Shaping a nanobody against the ribosome maturation factor RimP

The surface our nanobody covers on RimP, a ribosome maturation factor from Cyclonatronum, is a patchwork. A helix presents a tyrosine and a leucine, with an isoleucine just beyond it. Loops contribute acidic and small residues, and strands add a mix of charged and polar groups. All the structures and binding effects we will discuss are computed predictions rather than measurements.

The target sequence is: MLQKDSQLDEIRSLITRNLTREDVFLVDLELKSSSGAPSLSVYIESDSGGIKLDDCALISRQVQTVIEAHEVLGDRFTLNVSSPGLDRPLKLQRQYYLNIGRKARVKHQAETEKGPEVVVTEGQLKQVDDDHIILQMQKKEAVIRFGHIIETKIIPSF

The starting nanobody is: QVQLQESGGGLVQPGGSLRLSCAASGSTISKYIMGWYRQPPGKQREWVATIFPDGDTRYADSVKGRFAISRDNAKNTVYLQMNDLKPEDTAVYYCNAYRAGRPSWGQGTQVTVSS

In silico complex, binder last:
């Protein structure tokens, strides 16, 4: 468990240091071990707009080269680079700004009349600051600190 | 680092129109997420509108249908067309540019809607 977490931290650092576009950032990693070779999934995002297929291909080659050069996954592994889908929860504060104006469902800690509880709040993502977000509900706003957020999902609009 | 200068604010009667401009320098804005925020008297700053590099636009419910954000990349300028202005639109309006995890803000321009 700790060895896998330490390995993922090393991989995250290697990828982050070797992303050359300032507007592209690593969102998440998944490492799956099976009876065969390890499989590494790399999720990336861009502040400038969506990640295009050509971008994923270029970044995949860069990540492949870096992982191989540092021998952190051995000789054989599979690598998948993509953007996250809307059904994946937001992981980083940097992702929130990309979703301003969209409807969000936020599970978070909140102070209630009965003391601290976990609640779910839905609203339009109206503001993203360094330490909190603001959701617009029908008649009021909810201010939610990032430190209290458990999970945020963007509610798709059709 | 991009620098932003708002202009076009002023005093207008209810039902009137104004166009705000945000001239950018130091970087081209074509790859930035650009936005307008406002701070009404005695209240916290609130989001108004955003335009993304791909041209997607989003609006706060209170201004939807009345305000339009646009971008002219050749002039390195973002606009906010404000129609059917109401007294509650009175605020200092700020331009915002976001890229690479870093926001930049202008100094603001005052809009006052009063009869």
């Amino acid at each position: 468990m700790l060895q896998k977490d330490s390995q993922l931290d090393e991989i995250r650092s290697l990828i982050t240091r070797n992303l050359t576009r300032e507007d592209v950032f690593l969102v998440d990693l998944e490492l799956k071990s099976s009876s065969g070779a390890p499989s590494l999934s790399v999720y990336i995002e861009s502040d400038s707009g969506g990640i295009k297929l050509d971008d994923c291909a270029l970044i995949s080659r860069q990540v492949q080269t870096v992982i191989e050069a540092h021998e952190v996954l051995g000789d054989r592994f599979t690598l998948n680079v993509s953007s996250p889908g809307l059904d994946r929860p937001l992981k980083l504060q940097r992702q929130y700004y990309l979703n301003i104006g969209r409807k969000a469902r936020v599970k978070h800690q909140a102070e209630t009349e009965k003391g601290p509880e976990v609640v779910v709040t839905e609203g339009q993502l109206k503001q993203v600051d360094d330490d909190h977000i603001i959701l617009q509900m029908q008649k009021k706003e909810a201010v939610i600190r990032f430190g209290h957020i458990i999970e945020t999902k963007i509610i798709p609009s059709f | 680092q991009v620098q932003l200068q708002e202009s076009g604010g002023g005093l207008v009667q209810p039902g009137g129109s104004l166009r705000l401009s945000c001239a950018a320098s130091g970087s081209t804005i074509s790859k930035y997420i650009m936005g307008w925020y406002r701070q009404p008297p005695g209240k916290q700053r609130e989001w108004v509108a955003t335009i993304f590099p791909d041209g997607d636009t989003r609006y706060a419910d209170s201004v939807k249908g009345r305000f339009a954000i646009s971008r002219d990349n050749a002039k390195n300028t973002v606009y906010l067309q404000m129609n059917d202005l109401k007294p509650e639109d009175t605020a200092v309006y700020y331009c915002n540019a976001y890229r690479a995890g870093r926001p930049s803000w202008g100094q603001g321009t005052q809009v006052t809607v009063s009869s």

Residues are numbered sequentially along each chain, not by an antibody scheme. At the outset, the binder's CDR3 loop meets target E22, D47 and Y97, its CDR2 reaches target S48 and the stretch from L98 to R102, and its framework W47 rests against target I100, G101 and K126. At each step, a script makes substitutions in the best binder so far, which we will call the working design, and the result is compared with that design.

We begin with D54Q+T57I in CDR2, where neither original residue keeps a steady contact with the target. The pair brings a predicted gain and becomes the working design. Q54 now grazes the target loop of S48, G49 and G50, while I57 finds no lasting partner. A longer, neutral side chain may suit a loop that also carries the target's acidic D47, but the substitutions arrive together, so neither can take the credit alone.

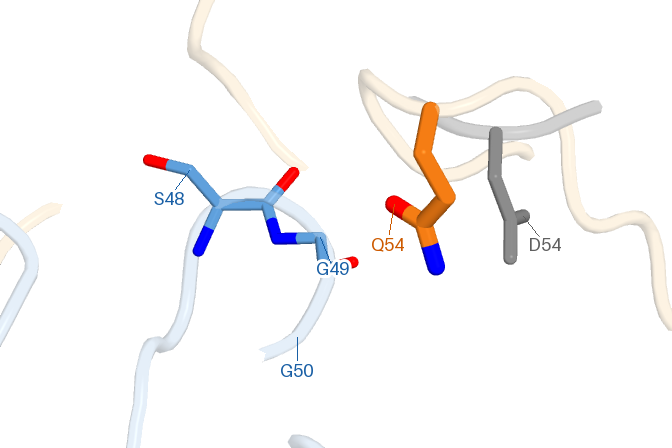
Binder substitution D54Q is shown with the old side chain in gray, the new one in orange, and target S48, G49 and G50 in blue. Only one of the repeated predictions is pictured each time, with dashes for its possible hydrogen bonds; only those that persist from model to model count as bonds in the text.

Next comes R58K, also in CDR2. The arginine hydrogen-bonds to the backbone of target L98 and I100, and lies against target R102 despite their shared positive charge. Predicted affinity is far lower with lysine, and the binder can no longer be placed reliably. Lysine keeps the charge, so what it probably lacks is the reach of arginine and its flat head bearing several hydrogen-bond donors.

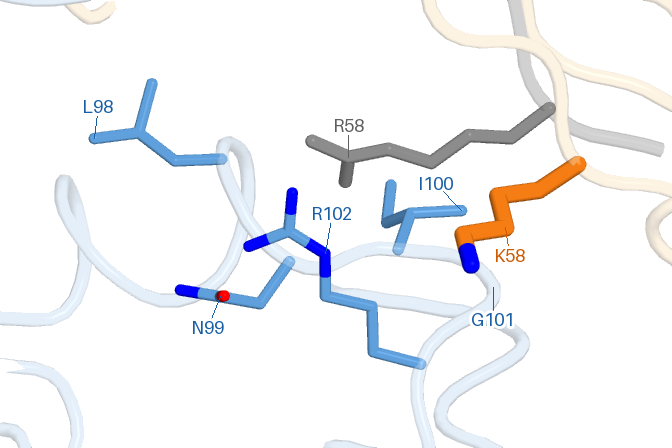
Binder substitution R58K is shown beside target L98 through R102.

R58M replaces the same arginine, with its bonds to the target backbone, by a long, uncharged side chain. This variant ranks lower than the working design. Its binding geometry is uncertain, but methionine cannot donate those hydrogen bonds, and relieving the repulsion from target R102 apparently does not make up for them.

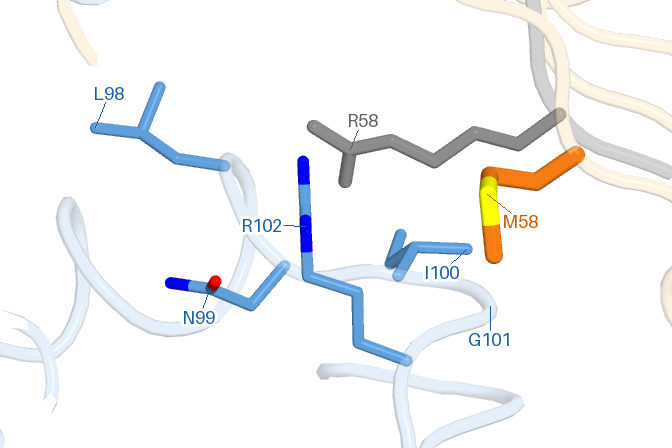
Binder substitution R58M is shown with the target stretch from L98 to R102.

In CDR3, G101R changes a glycine that only brushes target D47 and R94. The calculation disfavors it, so glycine stays. The new arginine settles on no target residue. Binder P103 gains a contact with target Y97, but binder I33 leaves target D47, and target E22 loses both its packing with binder A100 and its salt bridge with binder R102. These scattered changes suggest that glycine permits a loop shape that arginine disturbs.

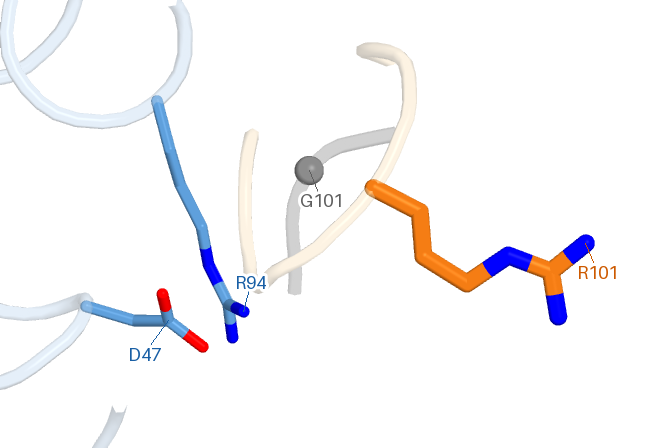
Binder substitution G101R is shown near target D47 and R94.

With R58N, a short amide replaces the arginine that bonds to the backbone of target L98 and I100. The result is a large predicted loss, with no dependable model of the complex. Asparagine can donate hydrogen bonds, but it is probably too short to deliver them here.

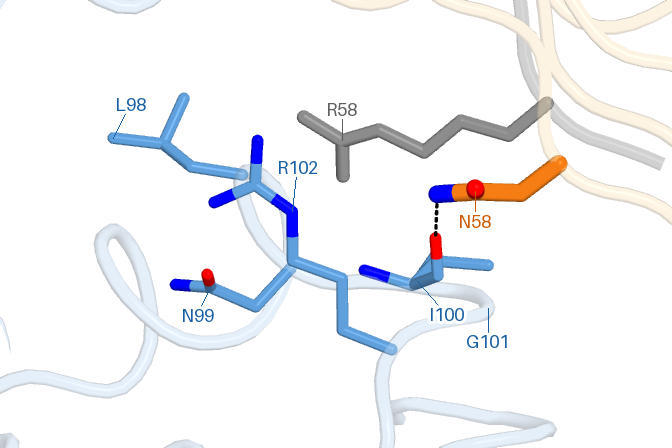
Binder substitution R58N is shown alongside target L98 through R102.

Y98P changes the CDR3 tyrosine that leans on target Y97. It scores far below the working design, and the calculation yields no convincing arrangement of the two proteins. Proline restricts the backbone and removes its amide hydrogen, so it may distort the base of CDR3.

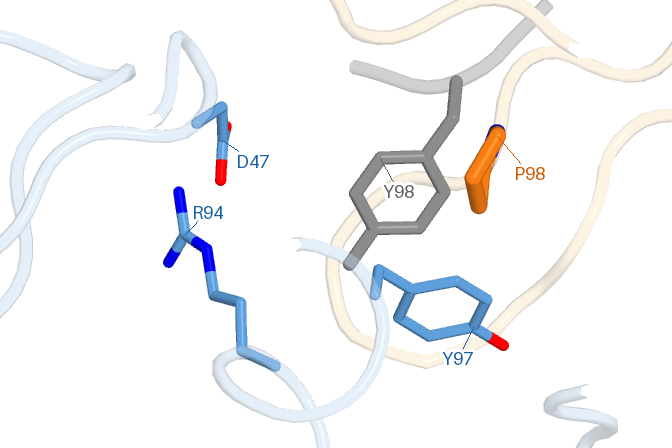
Binder substitution Y98P is shown with target D47, R94 and Y97.

We turn to CDR1 for I33F, where the isoleucine sits against target D47. Phenylalanine is strongly disfavored by the calculation. The placement is too uncertain to read new contacts from, though a rigid ring may simply be too bulky for this spot. The working design still carries only D54Q+T57I.

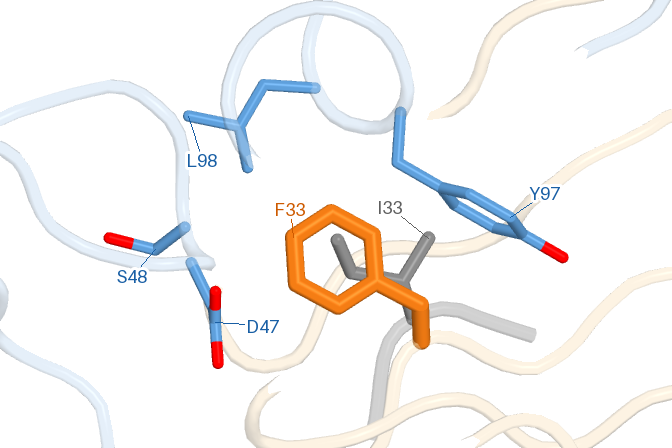
Binder substitution I33F is shown among target D47, S48, Y97 and L98.

R99F replaces a CDR3 arginine that forms a salt bridge with target E22. Predicted affinity is higher, and we carry F99 forward. Its ring packs against target D23 and S48. An exposed salt bridge often contributes little, because both charges are already well solvated by water, and covering these loops with a broad ring may be worth more.

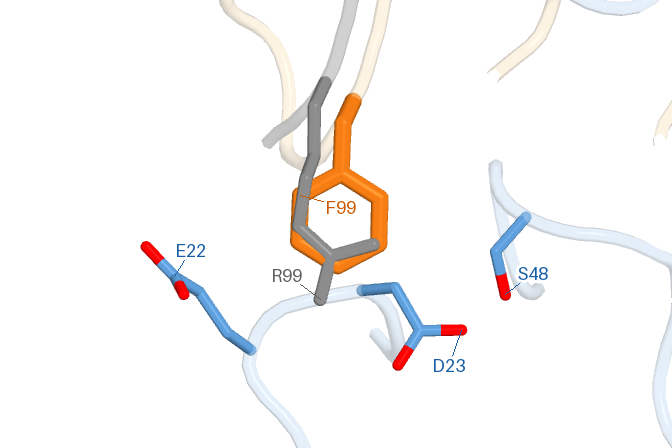
Binder substitution R99F is shown next to target E22, D23 and S48.

The next step is I33R+F99H. In the current working design, binder I33 touches target Y97, and binder F99 lies on target D23 and S48. Together the substitutions give a predicted loss, and neither is kept. R33 packs against target Y97 and hydrogen-bonds to its backbone, while H99 retains target D23 but lets go of S48. Binder E46 gains a salt bridge to target K126, though it also approaches the like-charged target E141. Meanwhile, binder F52 and Q54 lose their packing against target L98 and G49, respectively. Lost packing may outweigh the new polar bonds, but we cannot separate the two substitutions.

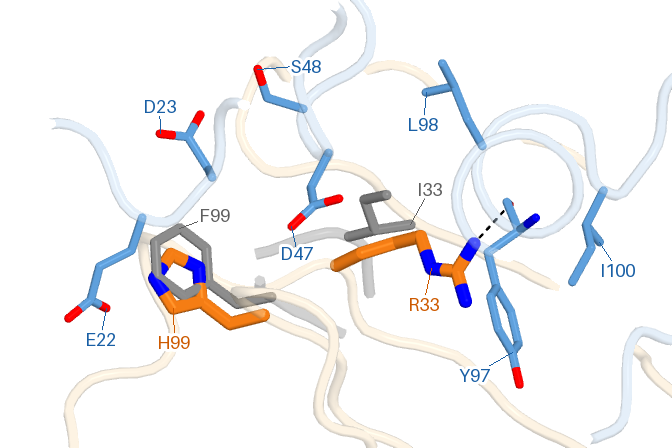
Binder substitutions I33R+F99H are shown with target E22, D23, D47, S48, Y97, L98 and I100.

Y98V revisits the CDR3 tyrosine, which now contacts target D47 as well as Y97. Valine ranks higher and joins the working design. It keeps only the contact with target Y97. Elsewhere, binder Q54 stops packing against target G49, binder A100 leaves target E22, and binder G101 loses its backbone hydrogen bond to target D47. The contacts therefore do not explain the predicted gain. One possibility is that valine, which favors an extended backbone, supports the base of CDR3 in a way proline cannot.

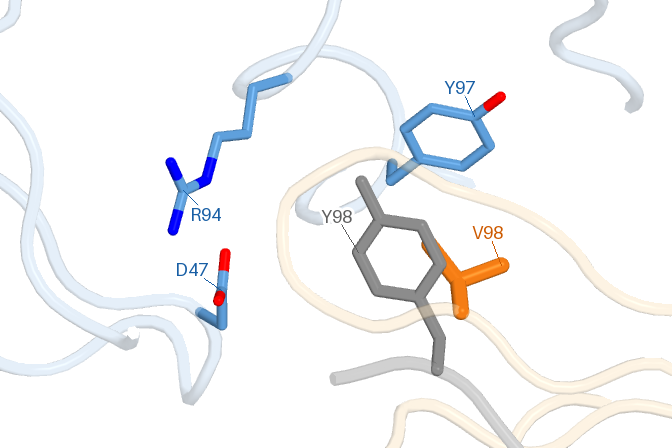
Binder substitution Y98V is shown beside target D47, R94 and Y97.

T50V+V98W alters a CDR2 threonine that lightly touches target I100, along with the valine resting on target Y97. This combination scores below the working design and is set aside. Yet V50 packs against target I100, and W98 reaches target D47 and Y97. Binder Y59 adds a backbone hydrogen bond to target Q124, and binder E46 pairs with target K126, again close to the target's acidic E141. Added contacts evidently need not raise predicted affinity. A cost for bulk at binder position 98 would fit the previous step, although V50 could also be responsible.

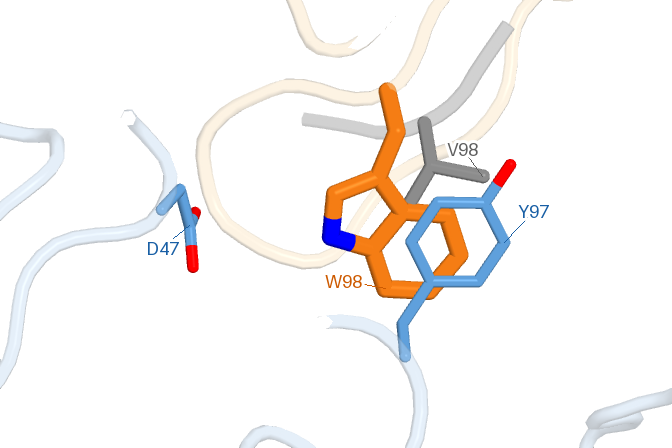
Binder substitution V98W is shown with target D47 and Y97.

Now consider R102K in the binder's CDR3. This arginine began with a salt bridge to target E22, but has no stable partner in the working design. Predicted affinity is about the same, and arginine stays. Lysine makes no persistent contact either, which probably explains why the exchange matters so little.

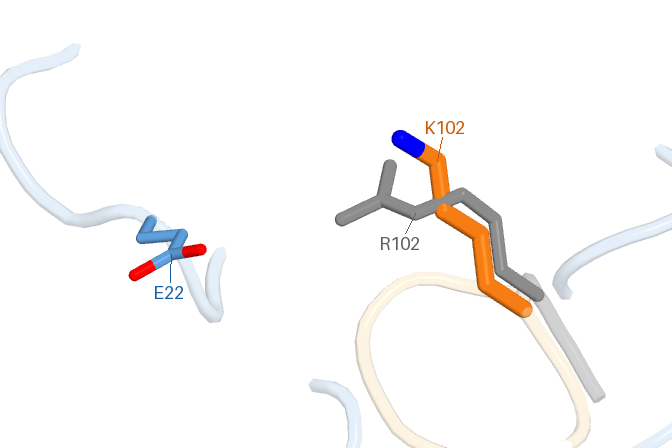
Binder substitution R102K is shown near target E22.

D56E+R102K combines that exchange with a longer acid in CDR2, and neither original residue holds on to the target. The pair ranks about level with the working design and is not adopted. E56 just reaches target R102, while binder K102 remains free. The opposite charges seem to meet too loosely to help.

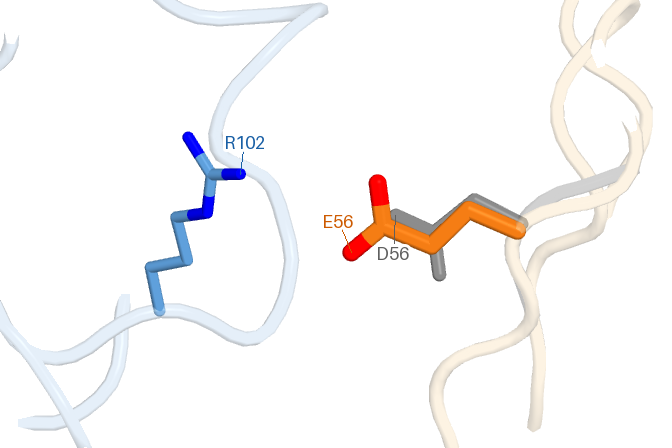
Binder substitution D56E is shown with target R102.

T50S removes a methyl group from the threonine that skims target I100. The calculation shows no clear preference, so threonine remains. Serine touches target I100 just as lightly, and binder E46 comes near target E141 without evident cost. The methyl group appears to contribute little.

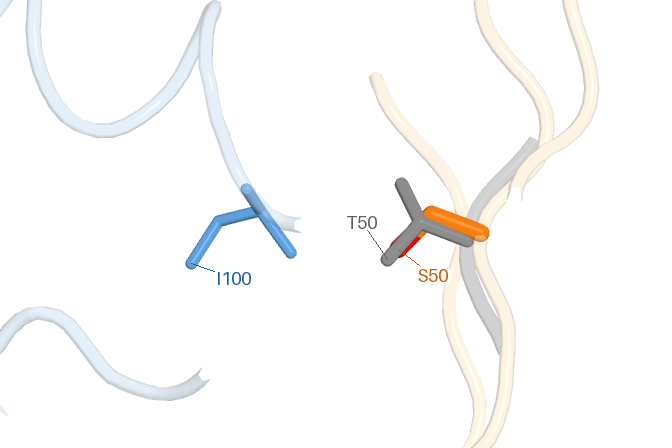
Binder substitution T50S is shown beside target I100.

T28A changes a CDR1 threonine that has no regular contact with the target. The ranking is essentially unchanged, and the working design stands. Alanine also stays clear of the target, consistent with a position outside the interface.

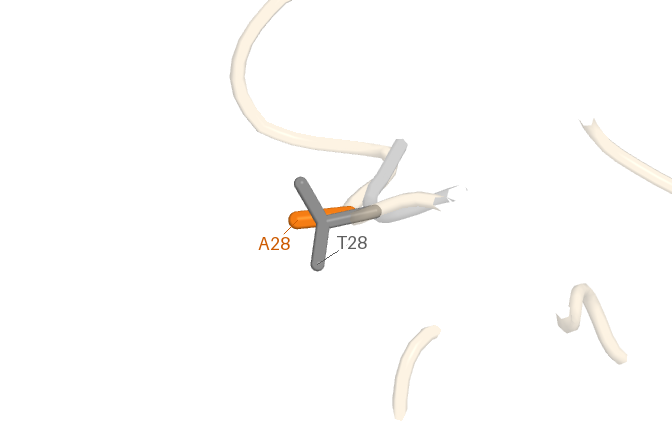
Binder substitution T28A is shown with no target residue close enough to be drawn.

The best design overall thus carries D54Q+T57I+Y98V+R99F. It ranks far higher than the starting nanobody, and its interface is predicted with moderate confidence.

Its sequence is: QVQLQESGGGLVQPGGSLRLSCAASGSTISKYIMGWYRQPPGKQREWVATIFPQGDIRYADSVKGRFAISRDNAKNTVYLQMNDLKPEDTAVYYCNAVFAGRPSWGQGTQVTVSS

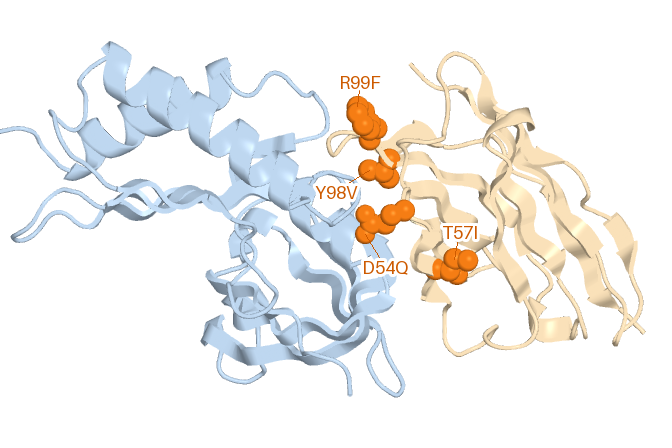
The whole final complex is shown with the target in pale blue, the binder in pale orange, and the side chains that differ from the start as orange spheres.

So what does this face of RimP want from a binder? Most clearly, the predictions favor arginine at binder position 58, reaching the backbone of target L98 and I100, where lysine, methionine and asparagine all fall short. Around it, the model places hydrophobic side chains: binder I33, F52 and V98 cover target Y97 and L98 between them, and binder W47 covers target I100, although W47 and F52 were never varied. Toward the target's loops, the predictions favor phenylalanine at binder position 99, which ends up against target E22 and D23. Hydrogen bonds complete that side, from the backbone of binder A100 to target D47 and from binder Q54 to the backbone of target S48, with Q54 tested only alongside I57.

The calculations argue against phenylalanine at binder position 33, proline and probably large rings at 98, and arginine in place of the glycine at 101. They are indifferent to the modest changes tried at binder positions 28, 50, 56 and 102. On the whole, they favor keeping the arginine anchor and fitting compact hydrophobic side chains against the target's helix over simply adding salt bridges or bulk.